Target: LIN1550 PROTEIN, from Campylobacterales (possibly one domain of it)

Target sequence: MTGISTKGIYGLGALYYLTLNLHKPSIQISEISQNTNIPQNYLEQILANLKKAGFLKSIRGPKGGYALAMPPEQIIVYDILEALEGGLCAIECRTDIEALKLFWEDAGSKVRQIFSLSLKDLLRYEEMIQRGNMYFI

Starting binder, a 66-residue minibinder: SSELAREIRRLAREGDIDRGMELFERYARESSIIDVIRLLWEIAINAAFNPNAYEFMERVRELLSQ

Folding the sequences together gives this model.
């Protein structure tokens, strides 16, 4: 109800996996499915949505697959979730009442400001946590 | 752990920001980045309507900007 849906979590996980593996020119859907534990049929739908939103591209051919469509520092986590979840449900809820529409747009803008982390920020943060843990030895 | 995440959400909602941040840093070390984002998303939604949660999220954002 108030949490990220399964679709949102899976989409974020898939894009983060691509971010961890930028050295590969593309990654096949079977590898993504296996490493994220997302059923491949569902992952196909999620990747199609992410491609339509402009976060990734498909690469044709026998060694084809998926790759990020832009640098990870340009892919904002909030925008991924907005594309898959439709933003805050209430923001995307259709209404003809202008005051309610403006209220929900304002709420969404506040969340976006707070939650404006890129995929590169997540990678850097995870690396910082690992280094911090080593200092406790 | 799901227990630690629930406590962090409660502390953020109630405005015990210093304690909430202490537990959040522990949670971040123990948990996958995806689980951390799940927790932060839930708090961020609350922050649209709750000044306490908003302040918590500002502290998290400052931490992640280092």
């Amino acid at each position: 109800m108030t949490g990220i849906s399964t679709k949102g979590i899976y989409g974020l996980g898939a894009l983060y996996y691509l971010t961890l593996n930028l050295h590969k020119p593309s990654i096949q859907i079977s590898e993504i499915s296996q490493n994220t534990n997302i059923p491949q049929n569902y992952l196909e739908q999620i990747l199609a949505n992410l491609k339509k939103a402009g976060f990734l591209k498909s690469i044709r051919g026998p060694k084809g697959g998926y790759a990020l469509a832009m640098p990870p520092e340009q892919i904002i986590v909030y925008d991924i979730l907005e594309a898959l979840e439709g933003g805050l449900c209430a923001i995307e809820c259709r209404t003809d009442i202008e005051a309610l529409k403006l209220f929900w747009e304002d709420a969404g803008s506040k969340v976006r400001q707070i939650f404006s982390l890129s995929l590169k920020d997540l990678l850097r943060y995870e690396e910082m946590i690992q280094r911090g843990n080593m200092y406790f030895i | 752990s799901s227990e630690l995440a629930r406590e962090i959400r409660r502390l953020a909602r109630e405005g015990d920001i210093d304690r909430g941040m202490e537990l959040f840093e522990r949670y971040a070390r123990e948990s996958s980045i995806i689980d951390v984002i799940r927790l932060l998303w839930e708090i961020a939604i609350n922050a649209a309507f709750n000044p306490n949660a908003y302040e918590f999220m500002e502290r998290v954002r400052e931490l992640l900007s280092q």

Every structure and every outcome below is a structure prediction model's view of the interface, not a laboratory result.

### Design 1: A28M

The first substitution is A28M, in the binder's helix 2. The calculation ranks it about level with the starting design, so the start remains the baseline. A28 is a small side chain resting against Y125 of the target. M28 keeps that contact, and its backbone also hydrogen-bonds to Y125. Elsewhere, binder residues I37 and M57 lose their contacts with target F115, and A48 loses A107. The longer, flexible methionine adds greasy surface, but these losses may offset whatever it brings.

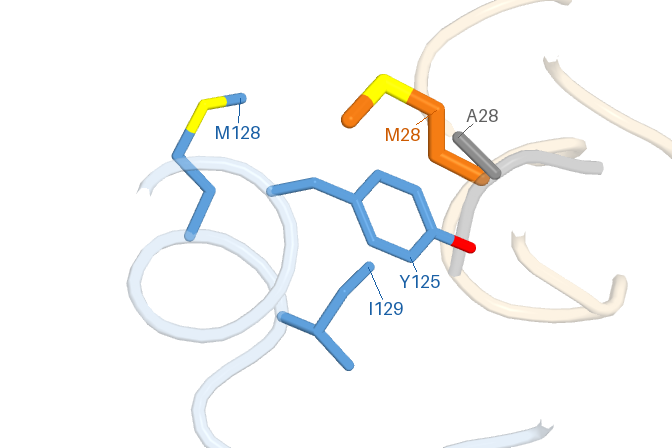
A28M on the binder, with the old side chain in gray, the new one in orange and target residues Y125, M128 and I129 in blue. In every panel, a dashed line is a polar contact in that particular model; some don't hold up in repeat predictions, and the text doesn't count them.

### Design 2: R38M

R38M swaps a charged side chain for a greasy one in helix 3. Predicted affinity is essentially unchanged, and the baseline stays as it was. R38 lies against target I9. M38 keeps I9 and adds G8 and L81, a natural match for an uncharged, flexible side chain. The binder also shifts in its predicted pose: I34 trades I9 for Y16, while A28 and R29 lose their contacts with Y125 and F136. The local gain may simply be paid for at the other end of the interface.

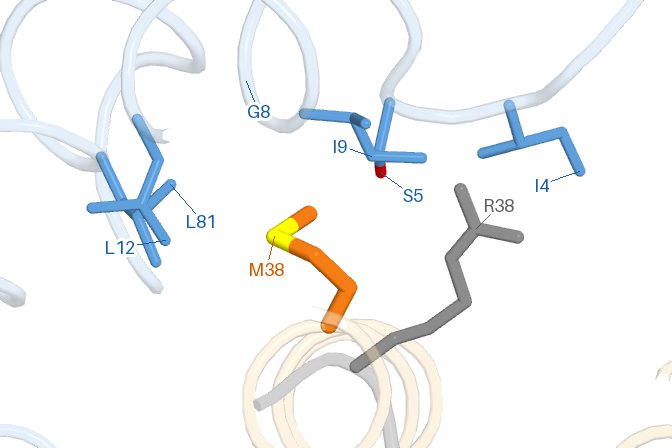
R38M on the binder, shown with target residues I4, S5, G8, I9, L12 and L81.

### Design 3: R29Q

In helix 2, R29Q replaces a long, positively charged side chain with a shorter, neutral one. The predicted effect is close to nil, and the baseline is kept. R29 reaches target F136 near the end of the target chain. Q29 gives up that contact and only grazes I129. Since losing it costs almost nothing in the calculation, the R29–F136 contact probably contributes little to predicted binding.

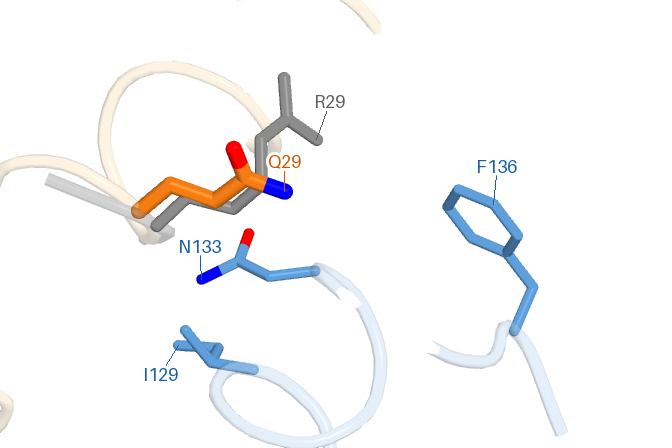
R29Q on the binder, shown with target residues I129, N133 and F136.

### Design 4: E42F

E42F puts a large aromatic ring where helix 3 carries a negative charge. It scores level with the baseline, which does not change. E42 has only a glancing contact with target G3, whereas F42 rests against T2. Three contacts disappear elsewhere: R29 with F136, A48 with A107, and M57 with F115. The target's first residues give the ring little greasy surface to cover, which may be why the extra bulk earns no clear advantage.

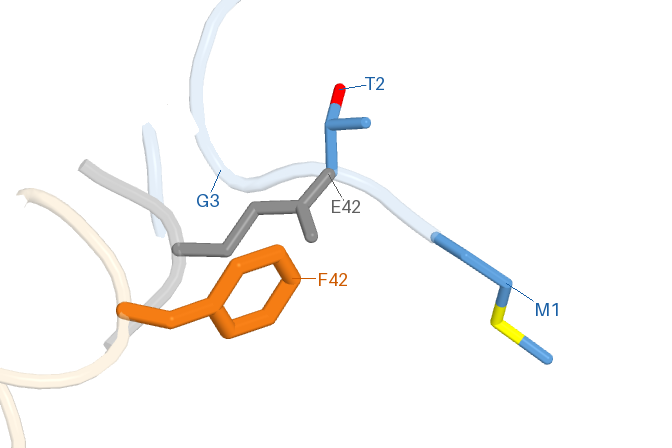
E42F on the binder, shown with target residues M1, T2 and G3.

### Design 5: Y54W

Here one aromatic residue replaces another in helix 4: Y54W. This design is predicted to bind more tightly than the start and becomes the new baseline. Y54 touches target I114; W54 holds I114 and extends to K110. The pose shifts as well. The backbone of I33 gains a hydrogen bond to E126, and I34 reaches G13 and Y16, while A28, R29 and I33 lose contacts near the end of the target chain. A plausible reason for the gain is tryptophan's broader aromatic surface, which can cover both I114 and the greasy part of the lysine side chain.

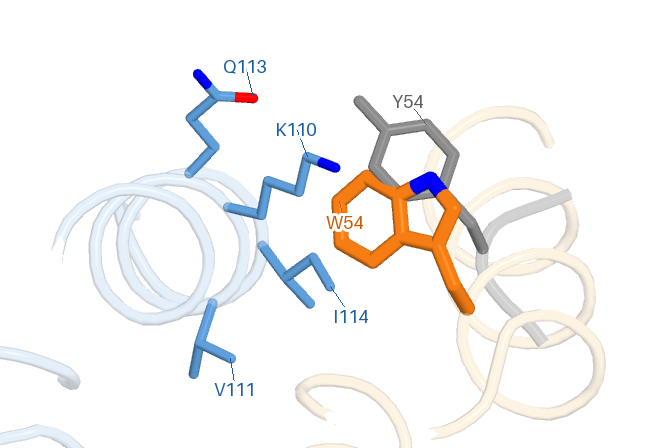
Y54W on the binder, shown with target residues K110, V111, Q113 and I114.

### Design 6: S31N

S31N exchanges one small polar residue for a slightly larger one in the loop before helix 3. The calculation favors it over the Y54W design, so N31 joins W54 in the baseline. Neither S31 nor N31 has a steady contact with the target, and no other contact changes. The interface therefore does not explain the improvement. An effect within the binder itself is possible, but nothing here shows one.

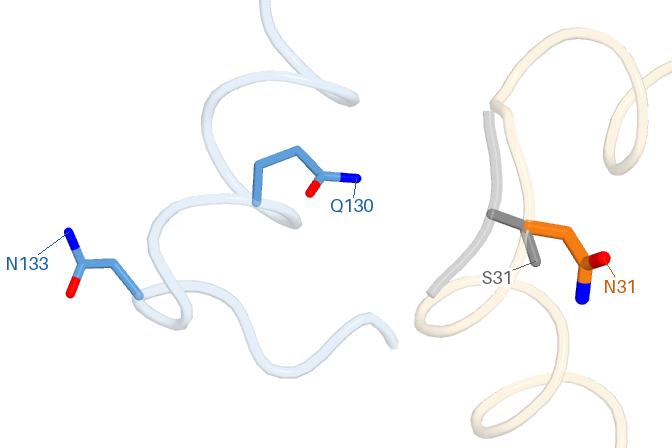
S31N on the binder, shown with target residues Q130 and N133.

### Design 7: W41F

W41F trims a large aromatic side chain in the middle of helix 3. Predicted affinity falls sharply, and the baseline is retained. W41 packs among target residues Y78, L81, G87, L88 and F115. F41 keeps L81, L88 and F115 and picks up G3, I4 and V111, but it loses Y78 and G87 as the pose shifts. The number of neighbors is thus no guide to the result. Phenylalanine is smaller and lacks tryptophan's polar N–H group, so it may fill this pocket less completely.

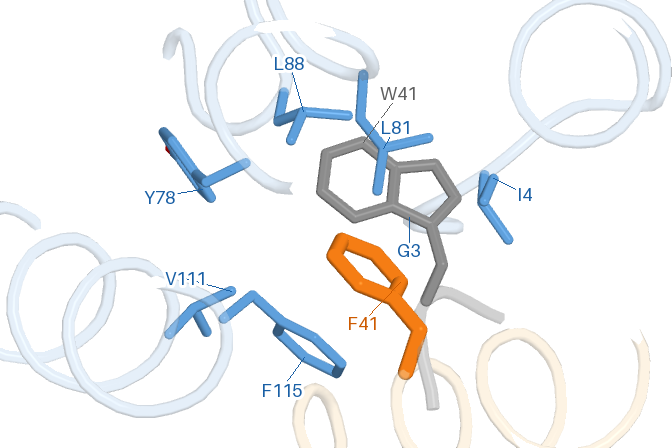
W41F on the binder, shown with target residues G3, I4, Y78, L81, L88, V111 and F115.

### Design 8: I34E

I34E places a negative charge where helix 3 has a greasy side chain. It is predicted to bind far more weakly than the baseline, which stays in place. I34 sits against target L12, G13 and Y16; E34 touches I9 and G13 instead. After a shift in pose, I33 loses its contacts with E126, including the backbone hydrogen bond, and I37 loses L122. W41 gains G3, I4 and V111, without rescuing the prediction. Placing a charge beside greasy residues without a clear partner is a likely cost.

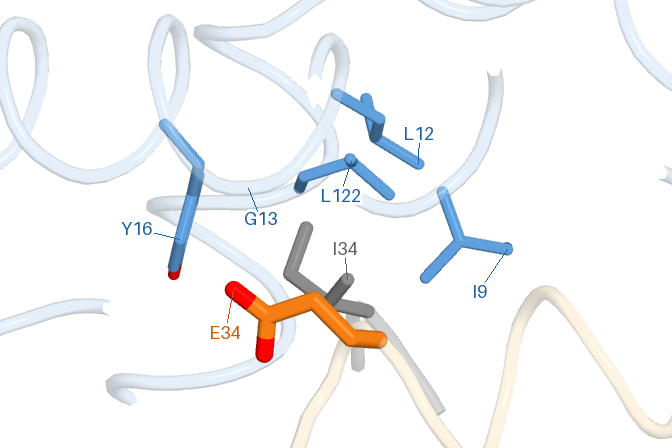
I34E on the binder, shown with target residues I9, L12, G13, Y16 and L122.

### Design 9: A44Y

A44Y enlarges a small residue in helix 3. This design scores below the baseline, so A44 is kept. A44 rests on target F115. Y44 keeps that contact and adds V111, while nearby I45 gains G3. No contact is lost, so the contacts alone do not account for the decline. One possibility is that the much bulkier tyrosine is a poor fit in a space that suits alanine.

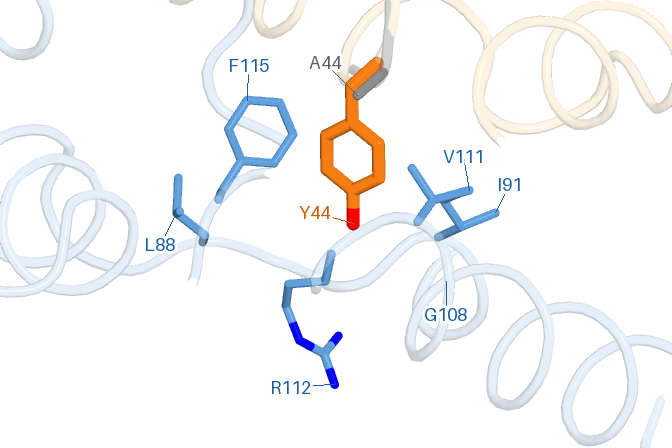
A44Y on the binder, shown with target residues L88, I91, G108, V111, R112 and F115.

### Design 10: I34E/F49P

This design combines I34E in helix 3 with F49P in the loop between helices 3 and 4. Together they are predicted to bind more tightly than the baseline, and both are carried forward. E34 again exchanges L12 and Y16 for I9 while keeping G13. F49 packs against target C93 and W104, whereas P49 barely reaches F103. The pose shifts: A28 regains Y125, R29 touches I129 and W41 gains G3, while I33 loses E126 and I37 loses F115.

I34E alone, on this same baseline, is strongly disfavored, so the improvement depends on F49P being present. F49P has not been tested alone, which leaves open whether it helps by itself or only alongside E34. Proline's rigidity may help shape the loop, though the contacts cannot confirm this.

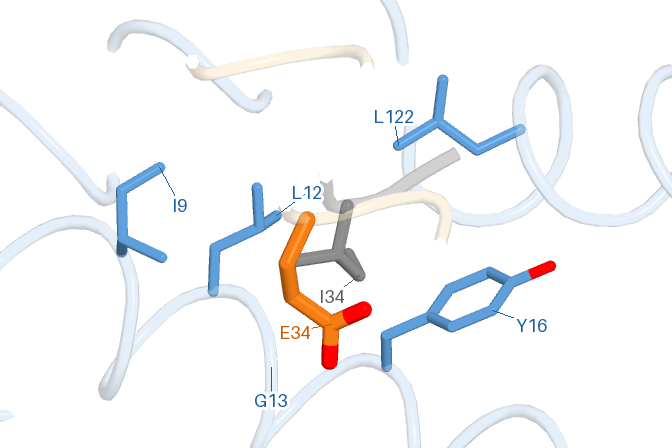
I34E from the I34E/F49P pair, shown with target residues I9, L12, G13, Y16 and L122.

### Design 11: I37F

I37F puts an aromatic ring in place of a branched side chain in helix 3. The predicted effect is strongly negative, and the baseline keeps I37. I37 packs on target L12 and L122. F37 holds both and adds V77, F115 and L117, yet W41 loses L88. More contacts here accompany a much poorer score. The ring may be too large for the space that isoleucine occupies.

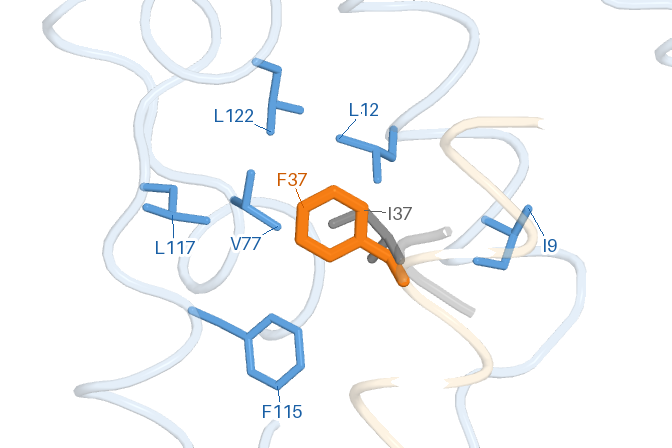
I37F on the binder, shown with target residues I9, L12, V77, F115, L117 and L122.

### Design 12: W41F

W41F returns, now tested on the baseline that carries E34 and P49. It is again disfavored, though less severely than before, and W41 stays. In this baseline W41 touches target G3, I4, Y78, L81, L88, V111 and F115. F41 retains only I4, L81, L88 and F115, and I45 loses M1. In both backgrounds the smaller ring gives up Y78, consistent with a pocket that suits tryptophan's larger surface.

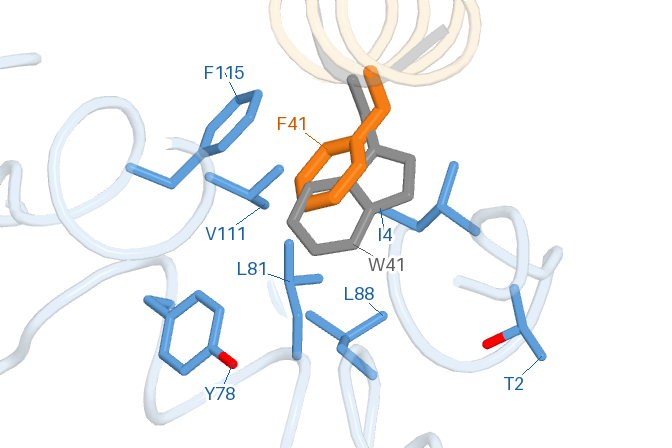
W41F on the binder, shown with target residues T2, I4, Y78, L81, L88, V111 and F115.

### Design 13: I37T

I37T makes the same helix 3 position smaller and more polar. Predicted affinity drops by a large margin, leaving the baseline unchanged. T37 keeps target L12 and touches I9, but it loses L122, as does neighboring I33. Threonine is branched like isoleucine but offers less greasy surface and carries a hydroxyl group, a likely handicap among these greasy target residues.

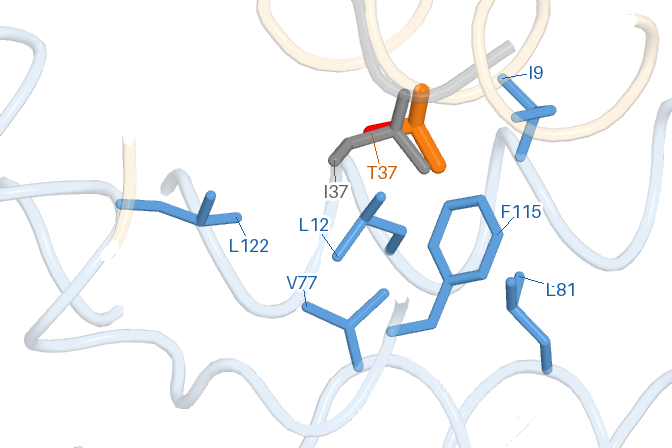
I37T on the binder, shown with target residues I9, L12, V77, L81, F115 and L122.

### Design 14: L64F

L64F introduces a ring near the end of helix 4. The calculation sees no real difference, and L64 remains in the baseline. L64 packs on target L117 and Y125. F64 keeps both, adds L122, and its backbone hydrogen-bonds to R124. E34, I37 and I45 each gain a contact too. Even so, the score does not move. Both side chains are greasy, and this site seems to accept either.

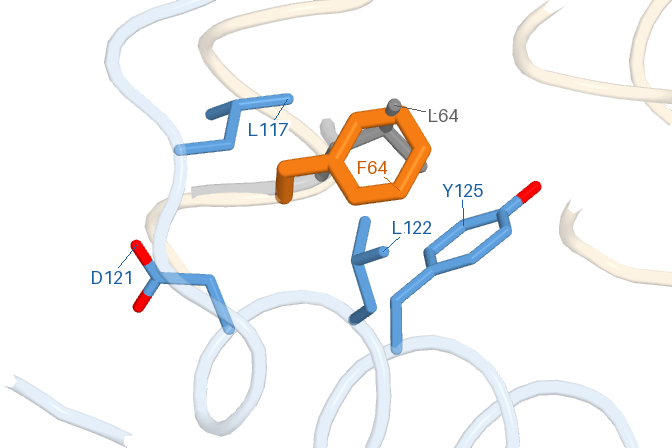
L64F on the binder, shown with target residues L117, D121, L122 and Y125.

### Design 15: A48N

A48N adds a polar side chain in the loop after helix 3. It scores above the baseline and is carried forward. A48 touches target F103. N48 keeps that contact and forms a hydrogen bond to D106, while W54 regains I114. Asparagine can hydrogen-bond where alanine's side chain cannot, so the new link to D106 is a reasonable explanation for the predicted gain.

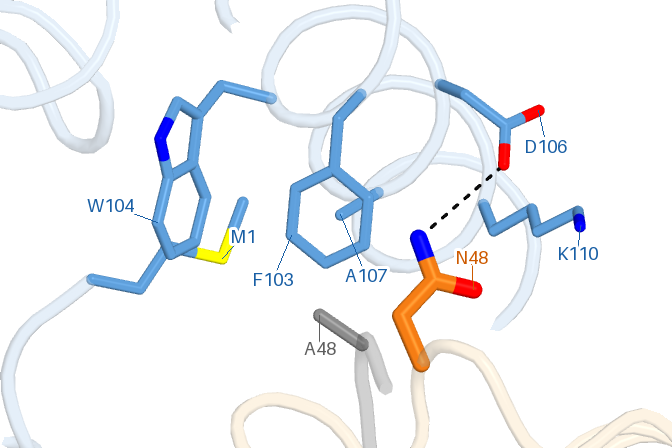
A48N on the binder, shown with target residues M1, F103, W104, D106, A107 and K110.

### Design 16: I37W/L64G

This design pairs I37W in helix 3 with L64G in helix 4. It is predicted to bind far more weakly, and the baseline stands. The model does not settle on a reliable placement for the binder, so the new contacts cannot be read. Before the change, I37 packs on target L12 and L122, and L64 on L117 and Y125. One substitution oversizes a greasy side chain and the other removes one. Either could hurt, and the pair does not reveal how much each contributes.

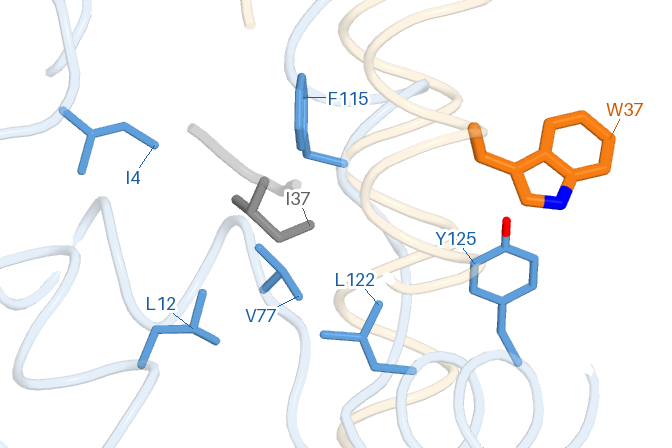
I37W from the I37W/L64G pair, laid onto the earlier design's pose, with target residues I4, L12, V77, F115, L122 and Y125.

### Design 17: P49I

P49I replaces the loop proline with a flexible, greasy residue. The calculation disfavors it heavily, and P49 is retained. P49 has no steady contact with the target, and I49 only brushes F103. N48 gains A107, while R29 loses N133. These small changes do not explain so large a drop. Loss of proline's rigidity is a possible cause, acting through the loop's shape instead of direct contact.

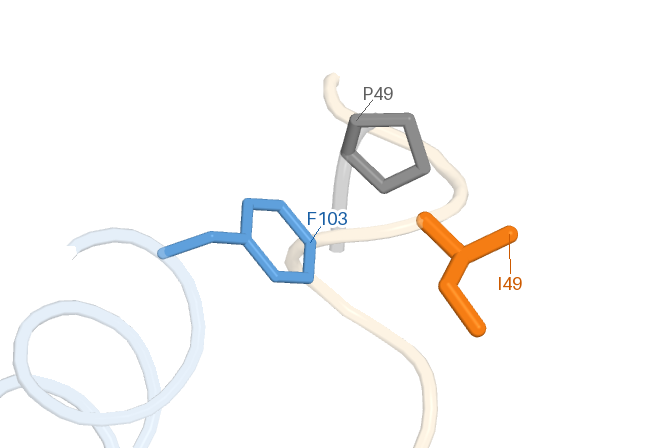
P49I on the binder, shown with target residue F103.

### The final design

The best design overall is the one reached with A48N. It carries S31N, I34E, A48N, F49P and Y54W, and its predicted affinity is far above that of the start.

Final binder: SSELAREIRRLAREGDIDRGMELFERYARENSIEDVIRLLWEIAINANPNPNAWEFMERVRELLSQ

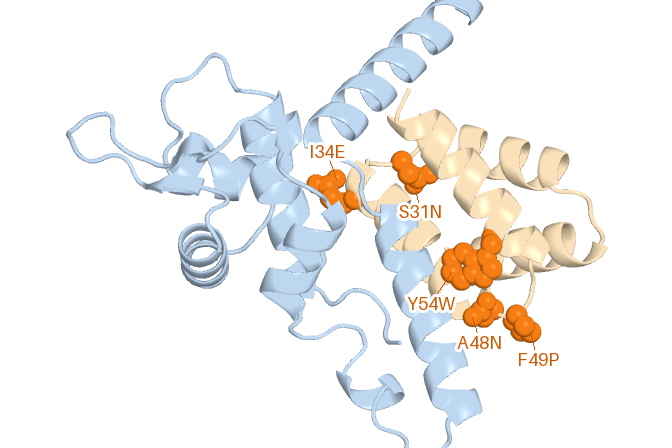
The whole final complex, with the target in pale blue, the binder in pale orange and the side chains that differ from the start as orange spheres.

### What this target wants from a binder

The predictions favor a greasy core built from helix 3. Position 37 wants isoleucine, against target L12 and L122: phenylalanine and threonine both score far lower, and tryptophan fails in a pair that also changes L64. Position 41 wants tryptophan, among Y78, L81, L88 and F115; phenylalanine loses in both backgrounds. Position 44 favors small alanine over tyrosine beside F115.

Around that core, the predictions favor tryptophan at 54, across K110 and I114, and asparagine at 48, where it can hydrogen-bond to D106. Proline is strongly preferred over isoleucine at 49 in the later baseline, despite little direct contact. Glutamate at 34 is acceptable only with P49 in the designs tried; alone, it is harmful. Asparagine at 31 helps for reasons the contacts do not show.

Positions 28, 29, 38 and 42 tolerate the single changes tried, as does 64 when leucine becomes phenylalanine. Above all, avoid resizing I37 or shrinking W41, and do not judge a substitution by how many contacts it gains.